User: The target is a Mop domain-containing protein from Cytophagia.

Target sequence: MNSFKAKISDIKTSGSFSLVSLNANGLKLKSIVIDTPETADYIQLNNEVNVIFKELEASIAIQANLPISLQNQISGDITDIQKGQLLARITLQTQVGPITSVITSGSADKLGLTVGQEVFALIKTNELMLSKE

Starting binder: GKKKERELEFYISIAGTEFRLYAEGDEYVYEVNDKEVSAEEAIKLLKAKFKKVFGKEADKAIEKAEKESKNPASLFENLGKTMKDLALLKLAQ

Predicted complex (target, then binder):
Amino acid sequence: MNSFKAKISDIKTSGSFSLVSLNANGLKLKSIVIDTPETADYIQLNNEVNVIFKELEASIAIQANLPISLQNQISGDITDIQKGQLLARITLQTQVGPITSVITSGSADKLGLTVGQEVFALIKTNELMLSKE
Amino acid sequence: GKKKERELEFYISIAGTEFRLYAEGDEYVYEVNDKEVSAEEAIKLLKAKFKKVFGKEADKAIEKAEKESKNPASLFENLGKTMKDLALLKLAQ
């Protein structure tokens, strides 16, 4: 599980749901939550929250700014690759600290991932979670 | 309760109620609003929140998650993920 602090920079609410924009040391992120300012006190502008996502939910791209629907991109340099028989654990150093991604070993091989390489972690807005401080 | 290394496996907040799943050795620990509860109680509460927020759309999604899940921890996580997916679809309308 990856986790880091961010501040809420925008909130768009519809029914029981909110699209929350976040800023973490200049990194801009978006999360969909099943909370509103009326149902949960932590949904407030400038409030500090924890951003949380699973290593298995983080994809790796070797190019910046791919024309894809994934709105959360976190750039970083690979610091460690732990390859097993089926899965590879990739650790990035990023502007929000260490981030881990788990992908198939075959994908890591096809992408030619190496320590020191700049890559981009991609996370869907519905897979990025927010918790109160 | 004796605390061991707990690793957060899943988190969701729904209408102000927080649900957490931890891995602790070979076992799972469930919390609702920072209170440790049984797997059965956590799933019951999560389903109740699902139905409250999504109404009748929750019924099909819960049935599917129950059929596809192999154990209580996977059911808990699959319910939470399905709610996040449905929230995305609702916001796209």

Reply: All structures and binding effects discussed here are computed, not measured in a laboratory.

User: Binder Y11, in strand 1, rests against target M129, L130 and S131. What does Y11F do?

Reply: It brings a large predicted gain and becomes the current lead. F11 keeps those contacts and adds target I52, while binder K84 forms a salt bridge with target E127. Removing the hydroxyl probably lets the ring settle into a largely nonpolar patch.

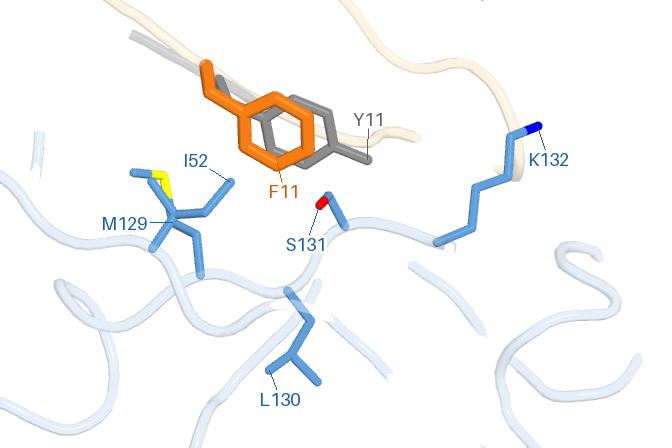
Y11F beside target I52, M129, L130 and S131, with the old side chain gray, the new one orange and target residues blue. These views use one predicted model apiece and draw its polar contacts as dashes; some don't hold up in repeat predictions, and the text doesn't count them.

User: In strand 2, binder E18 touches target S131 and K132, hydrogen-bonding to the latter's backbone. Binder K90, in helix 3, meets target F17. What about E18R/K90Q?

Reply: The variant ranks worse than the current lead. Q90 still meets F17, but R18 loses the hydrogen bond and brings a positive charge near target K132, so repulsion is a plausible cause.

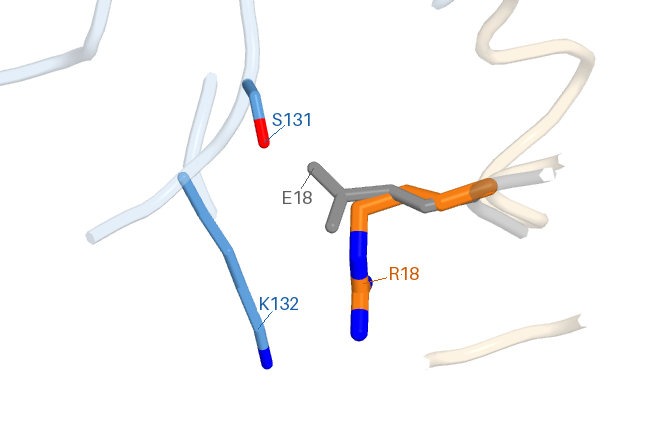
E18R beside target S131 and K132.

User: Binder F11 covers target I52 and M129 through S131, and binder E18 bonds to the target K132 backbone. How does F11Q/E18Q fare?

Reply: It is disfavored by the calculation. Q11 hydrogen-bonds to the target L130 backbone but leaves I52 and M129, and Q18 only grazes the target. New polar contacts apparently cannot replace what the ring and the acid supply together.

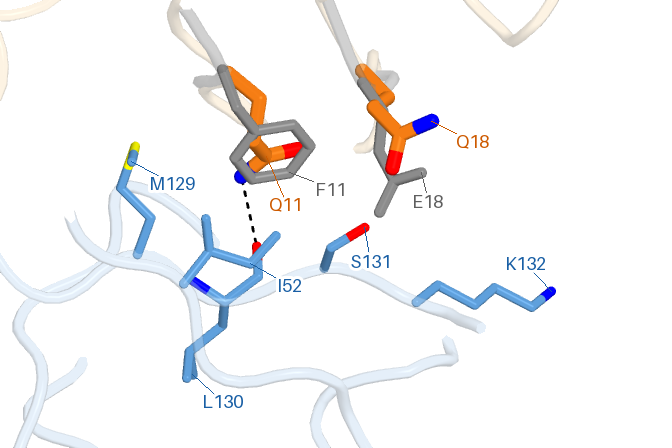
F11Q/E18Q with target I52 and M129 through K132.

User: F10L/E18K changes binder F10, which brushes target M1 and K54 from strand 1, and binder E18, next to target S131 and K132. What happens?

Reply: The predicted loss is large. L10 stays marginal, and K18 has no lasting target contact. A positive charge again seems ill suited near target K132, though F10L may also disturb the binder's own packing.

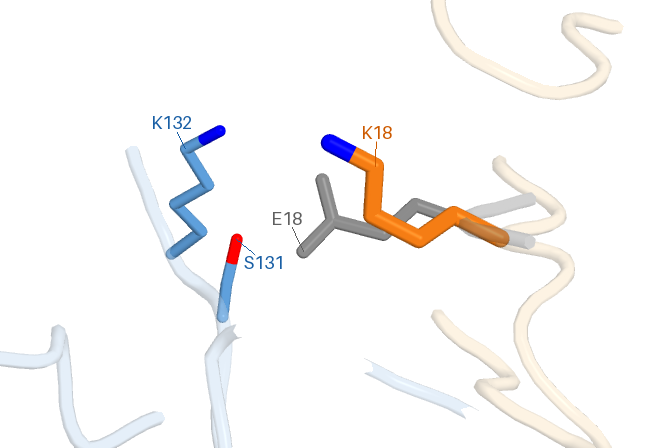
E18K with target S131 and K132.

User: Binder loop residue A15 makes backbone hydrogen bonds to target I34 and D35, and binder V53, in helix 1, lies against target F17 and I34. And A15L/V53E?

Reply: This pair is predicted to impair binding. L15 keeps the bonds and adds target T39, while E53 trades its nonpolar contacts for a hydrogen bond to target S16. Placing a charge beside that hydrophobic patch is the likelier cost.

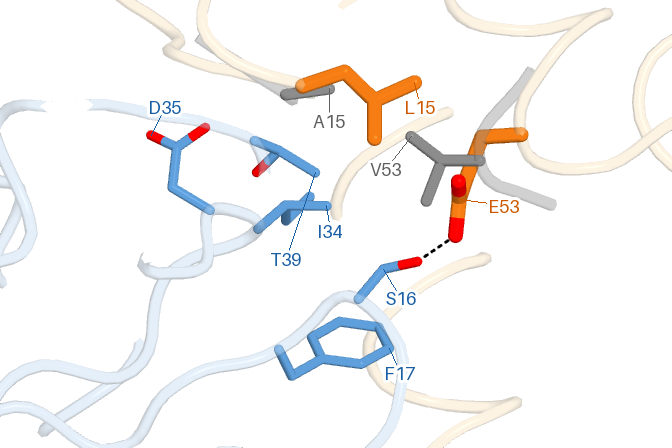
A15L/V53E with target S16, F17, I34, D35 and T39.

User: In the same loop, binder G16 bonds through its backbone to target D35. What does G16Y do?

Reply: It is computed to be unfavorable. Y16 keeps that bond, reaches target A40, Y42 and K132, and hydrogen-bonds to target D41, but binder S13 loses its bond to D35. That loss, or strain in a loop suited to glycine, may outweigh the additions.

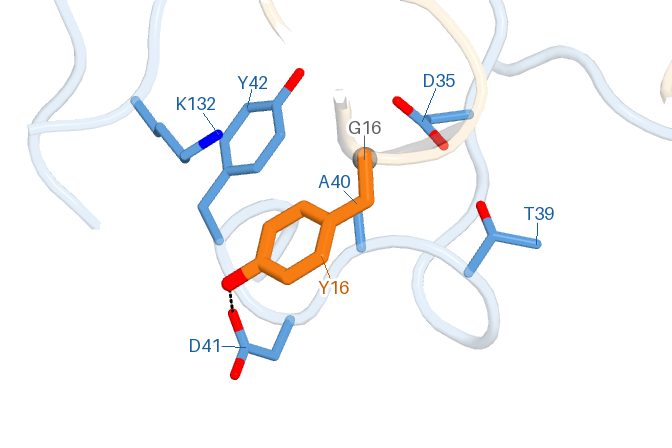
G16Y among target D35, A40, D41, Y42 and K132.

User: Along strand 1, binder F11 sits on the patch around target I52 and M129, and binder S13 hydrogen-bonds to target D35. How about F11N/S13V?

Reply: It ranks far worse. N11 makes only a hydrogen bond to the target L130 backbone, and V13 touches target Y42 and K132 but has no hydroxyl for D35. The strand probably loses both a hydrophobic and a polar anchor.

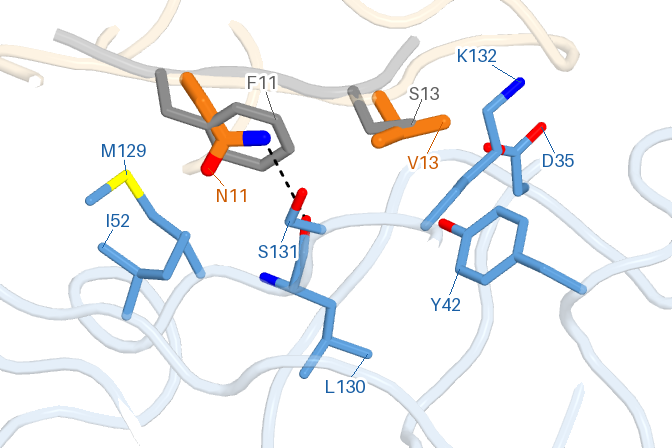
F11N/S13V with target D35, Y42, I52, M129, L130 and K132.

User: Binder K51, in helix 1, has no persistent contact with the target. What comes of K51I?

Reply: The prediction is essentially unchanged. I51 also stays clear of the target, which is presumably why, and the substitution is not kept.

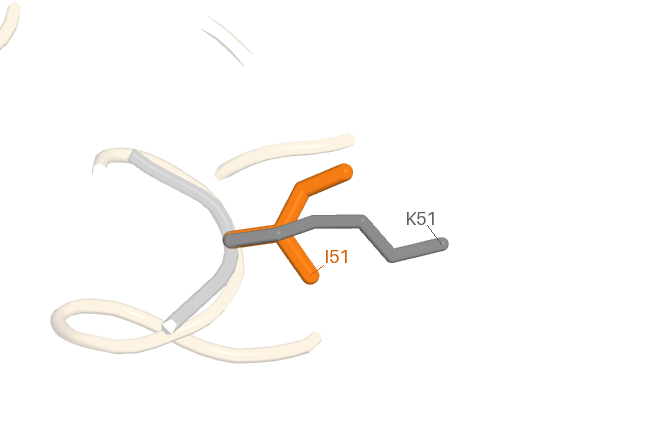
K51I, with no target residue near enough to show.

User: Binder I14, in strand 1, contacts target I34, and binder V53 contacts target F17 and I34. What about I14M/V53L?

Reply: The result is a predicted loss. M14 still reaches I34, but L53 disengages, and binder F54 and K90 come away from target F17. Shape seems to matter here as well as hydrophobicity.

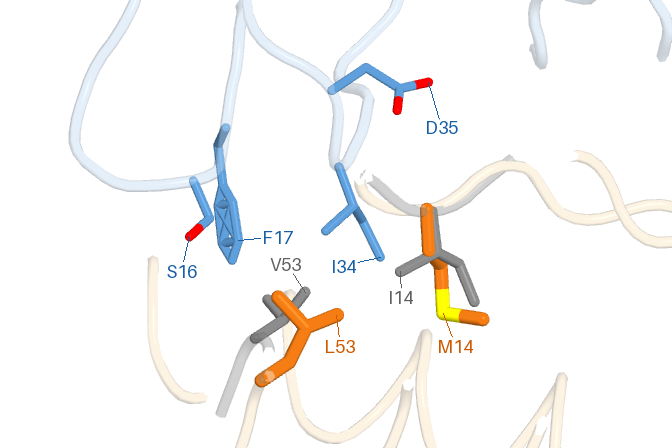
I14M/V53L near target S16, F17, I34 and D35.

User: G16S/V53I alters the binder glycine bonded to target D35 and the valine against target F17 and I34. How does it compare?

Reply: The calculation disfavors it. Those contacts survive and S16 adds target A40, although binder K84 loses its salt bridge to target E127. The local contacts offer no clear explanation, but the loop may prefer glycine.

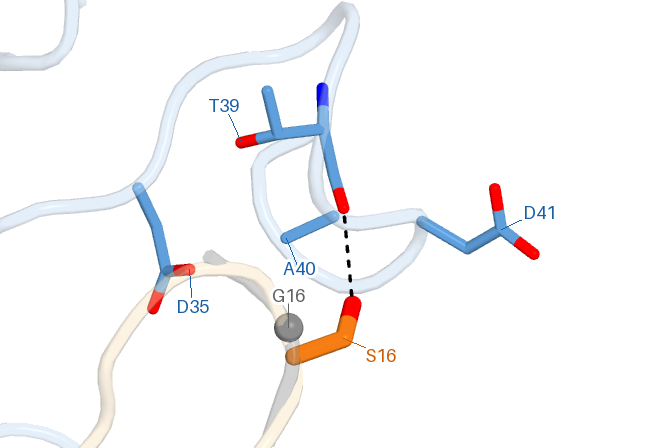
G16S near target D35, T39, A40 and D41.

User: Binder R20, in strand 2, skims target S131, and binder L88, in helix 3, leans on target N126. What does R20W/L88M do?

Reply: It is predicted to improve binding and joins Y11F in the current lead. W20 lies against target I52 and S131, while M88 keeps N126 and adds target I32. Both plausibly bury more nonpolar surface, and their contributions cannot be separated.

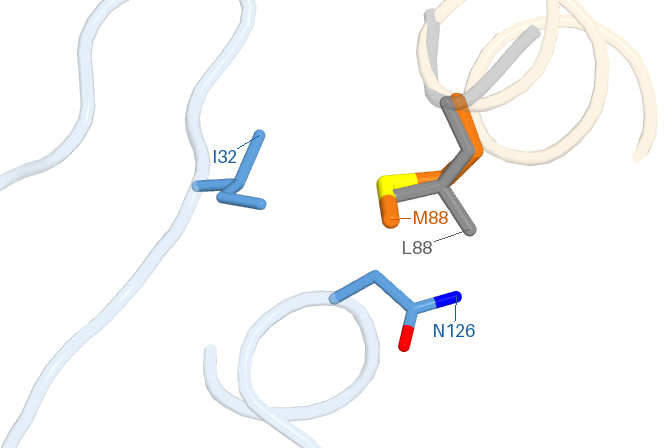
L88M beside target I32 and N126.

User: In helix 3, binder M83 hardly reaches target I34, and binder A87 touches target F17 and I34. And M83A/A87M?

Reply: This variant is favored by the calculation, so both substitutions enter the current lead. A83 remains peripheral, M87 spans target F17, I32, V33 and I34, and binder F54 gains contact with I34. The longer side chain probably fills out the hydrophobic patch, perhaps with room freed by M83A.

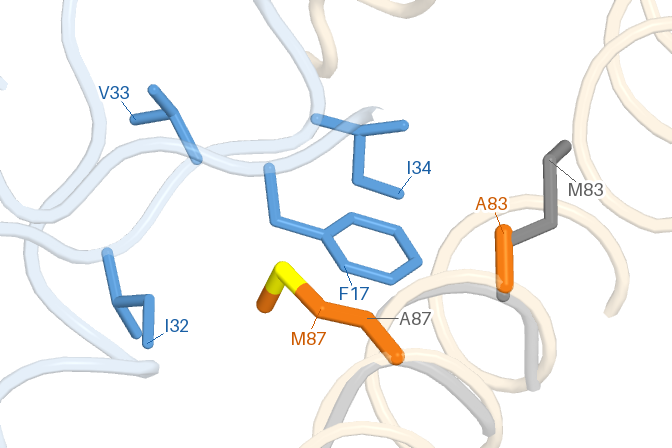
M83A/A87M with target F17, I32, V33 and I34.

User: Binder E9, in strand 1, grazes target M1 and K54, while binder M88 contacts target I32 and N126. How does E9F/M88K fare?

Reply: It ranks worse. F9 is just as marginal, and K88 keeps N126 but loses I32. A charged tip is probably a poor partner for that isoleucine, though E9F may contribute.

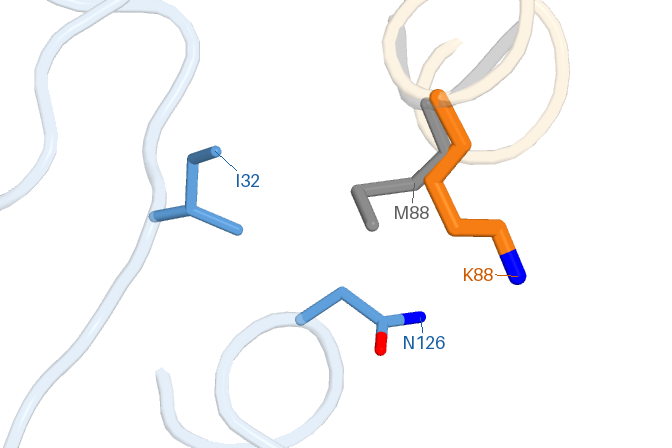
M88K with target I32 and N126.

User: What about S13W alone, replacing the binder serine that hydrogen-bonds to target D35?

Reply: It is computed to be strongly unfavorable. W13 contacts target Y42, S131 and K132 but gives up the bond. As the valine variant also suggests, this position seems to need a small hydrogen-bond donor more than added surface.

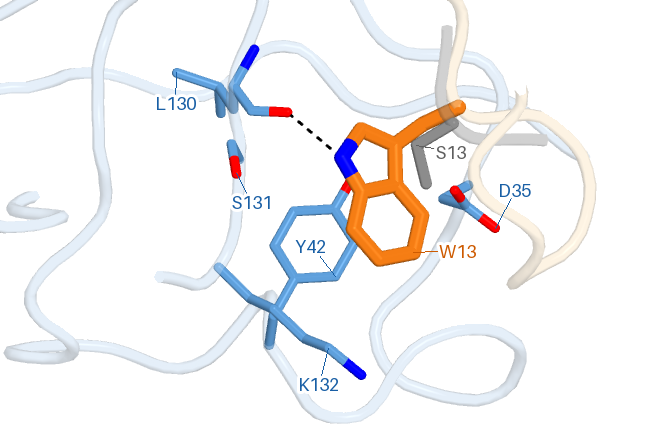
S13W among target D35, Y42, S131 and K132.

User: Binder D34, in a loop, has only glancing contact with target K132. What does D34E do?

Reply: It ranks about level, and the current lead stands. E34 brushes target E133 instead, probably too lightly to matter.

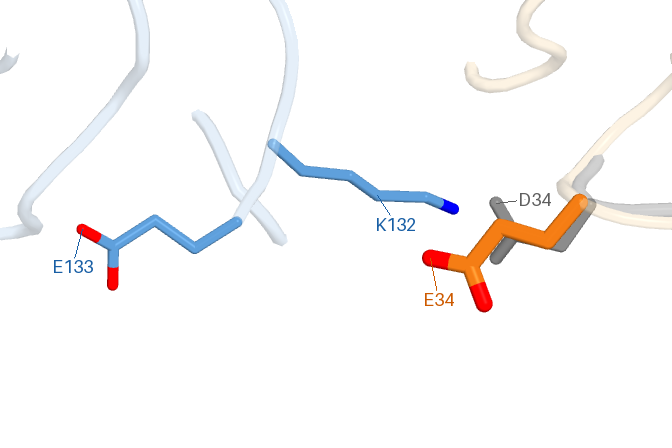
D34E near target K132 and E133.

User: Binder F11 covers target I52, M129, L130 and S131, and binder E77, in helix 3, forms a salt bridge with target K54. What about F11L/E77D?

Reply: A loss is predicted. D77 keeps its bridge, but L11 holds only I52 and M129, and binder K84 loses its bridge to target E127. Leucine probably covers this patch less fully than a flat ring, though E77D may share the cost.

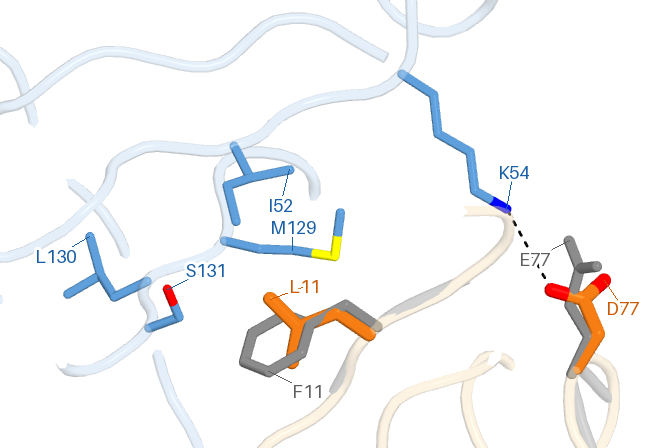
F11L/E77D with target I52, K54, M129, L130 and S131.

User: Which design ranks best overall?

Reply: Y11F/R20W/M83A/A87M/L88M ranks far better than the start, and its interface is predicted with confidence.

Its sequence: GKKKERELEFFISIAGTEFWLYAEGDEYVYEVNDKEVSAEEAIKLLKAKFKKVFGKEADKAIEKAEKESKNPASLFENLGKTAKDLMMLKLAQ

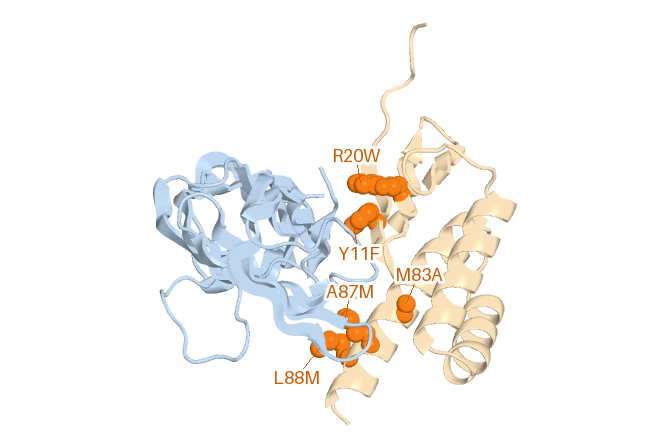
The final complex, with the target pale blue, the binder pale orange and side chains that differ from the start as orange spheres.

User: What does this target want from a binder?

Reply: The predictions favor well-fitted nonpolar side chains on two patches. Around target I52 and M129 through S131, they favor phenylalanine at binder position 11, the clearest single gain, with binder L8 and W20 also on I52. Around target F17, I32 and I34, they favor binder M87 and M88, alongside the original I14, V53, F54 and L91. W20, M87 and M88 each arrive with another substitution, so their individual value is uncertain.

The favored designs also keep their polar contacts: binder S13 bonded to target D35, the backbone of binder A15 and G16 bonded to target I34 and D35, and an acidic binder E18 beside target K132. Binder E77 and K84 supply salt bridges to target K54 and E127, respectively.

The calculations argue against bulk at binder positions 13 and 16. Paired variants also suggest avoiding polar or smaller residues at 11, positive charge at 18 or 88, and replacement of the valine at 53. Extra contacts tend not to bring a predicted gain when they cost an existing hydrogen bond or hydrophobic fit.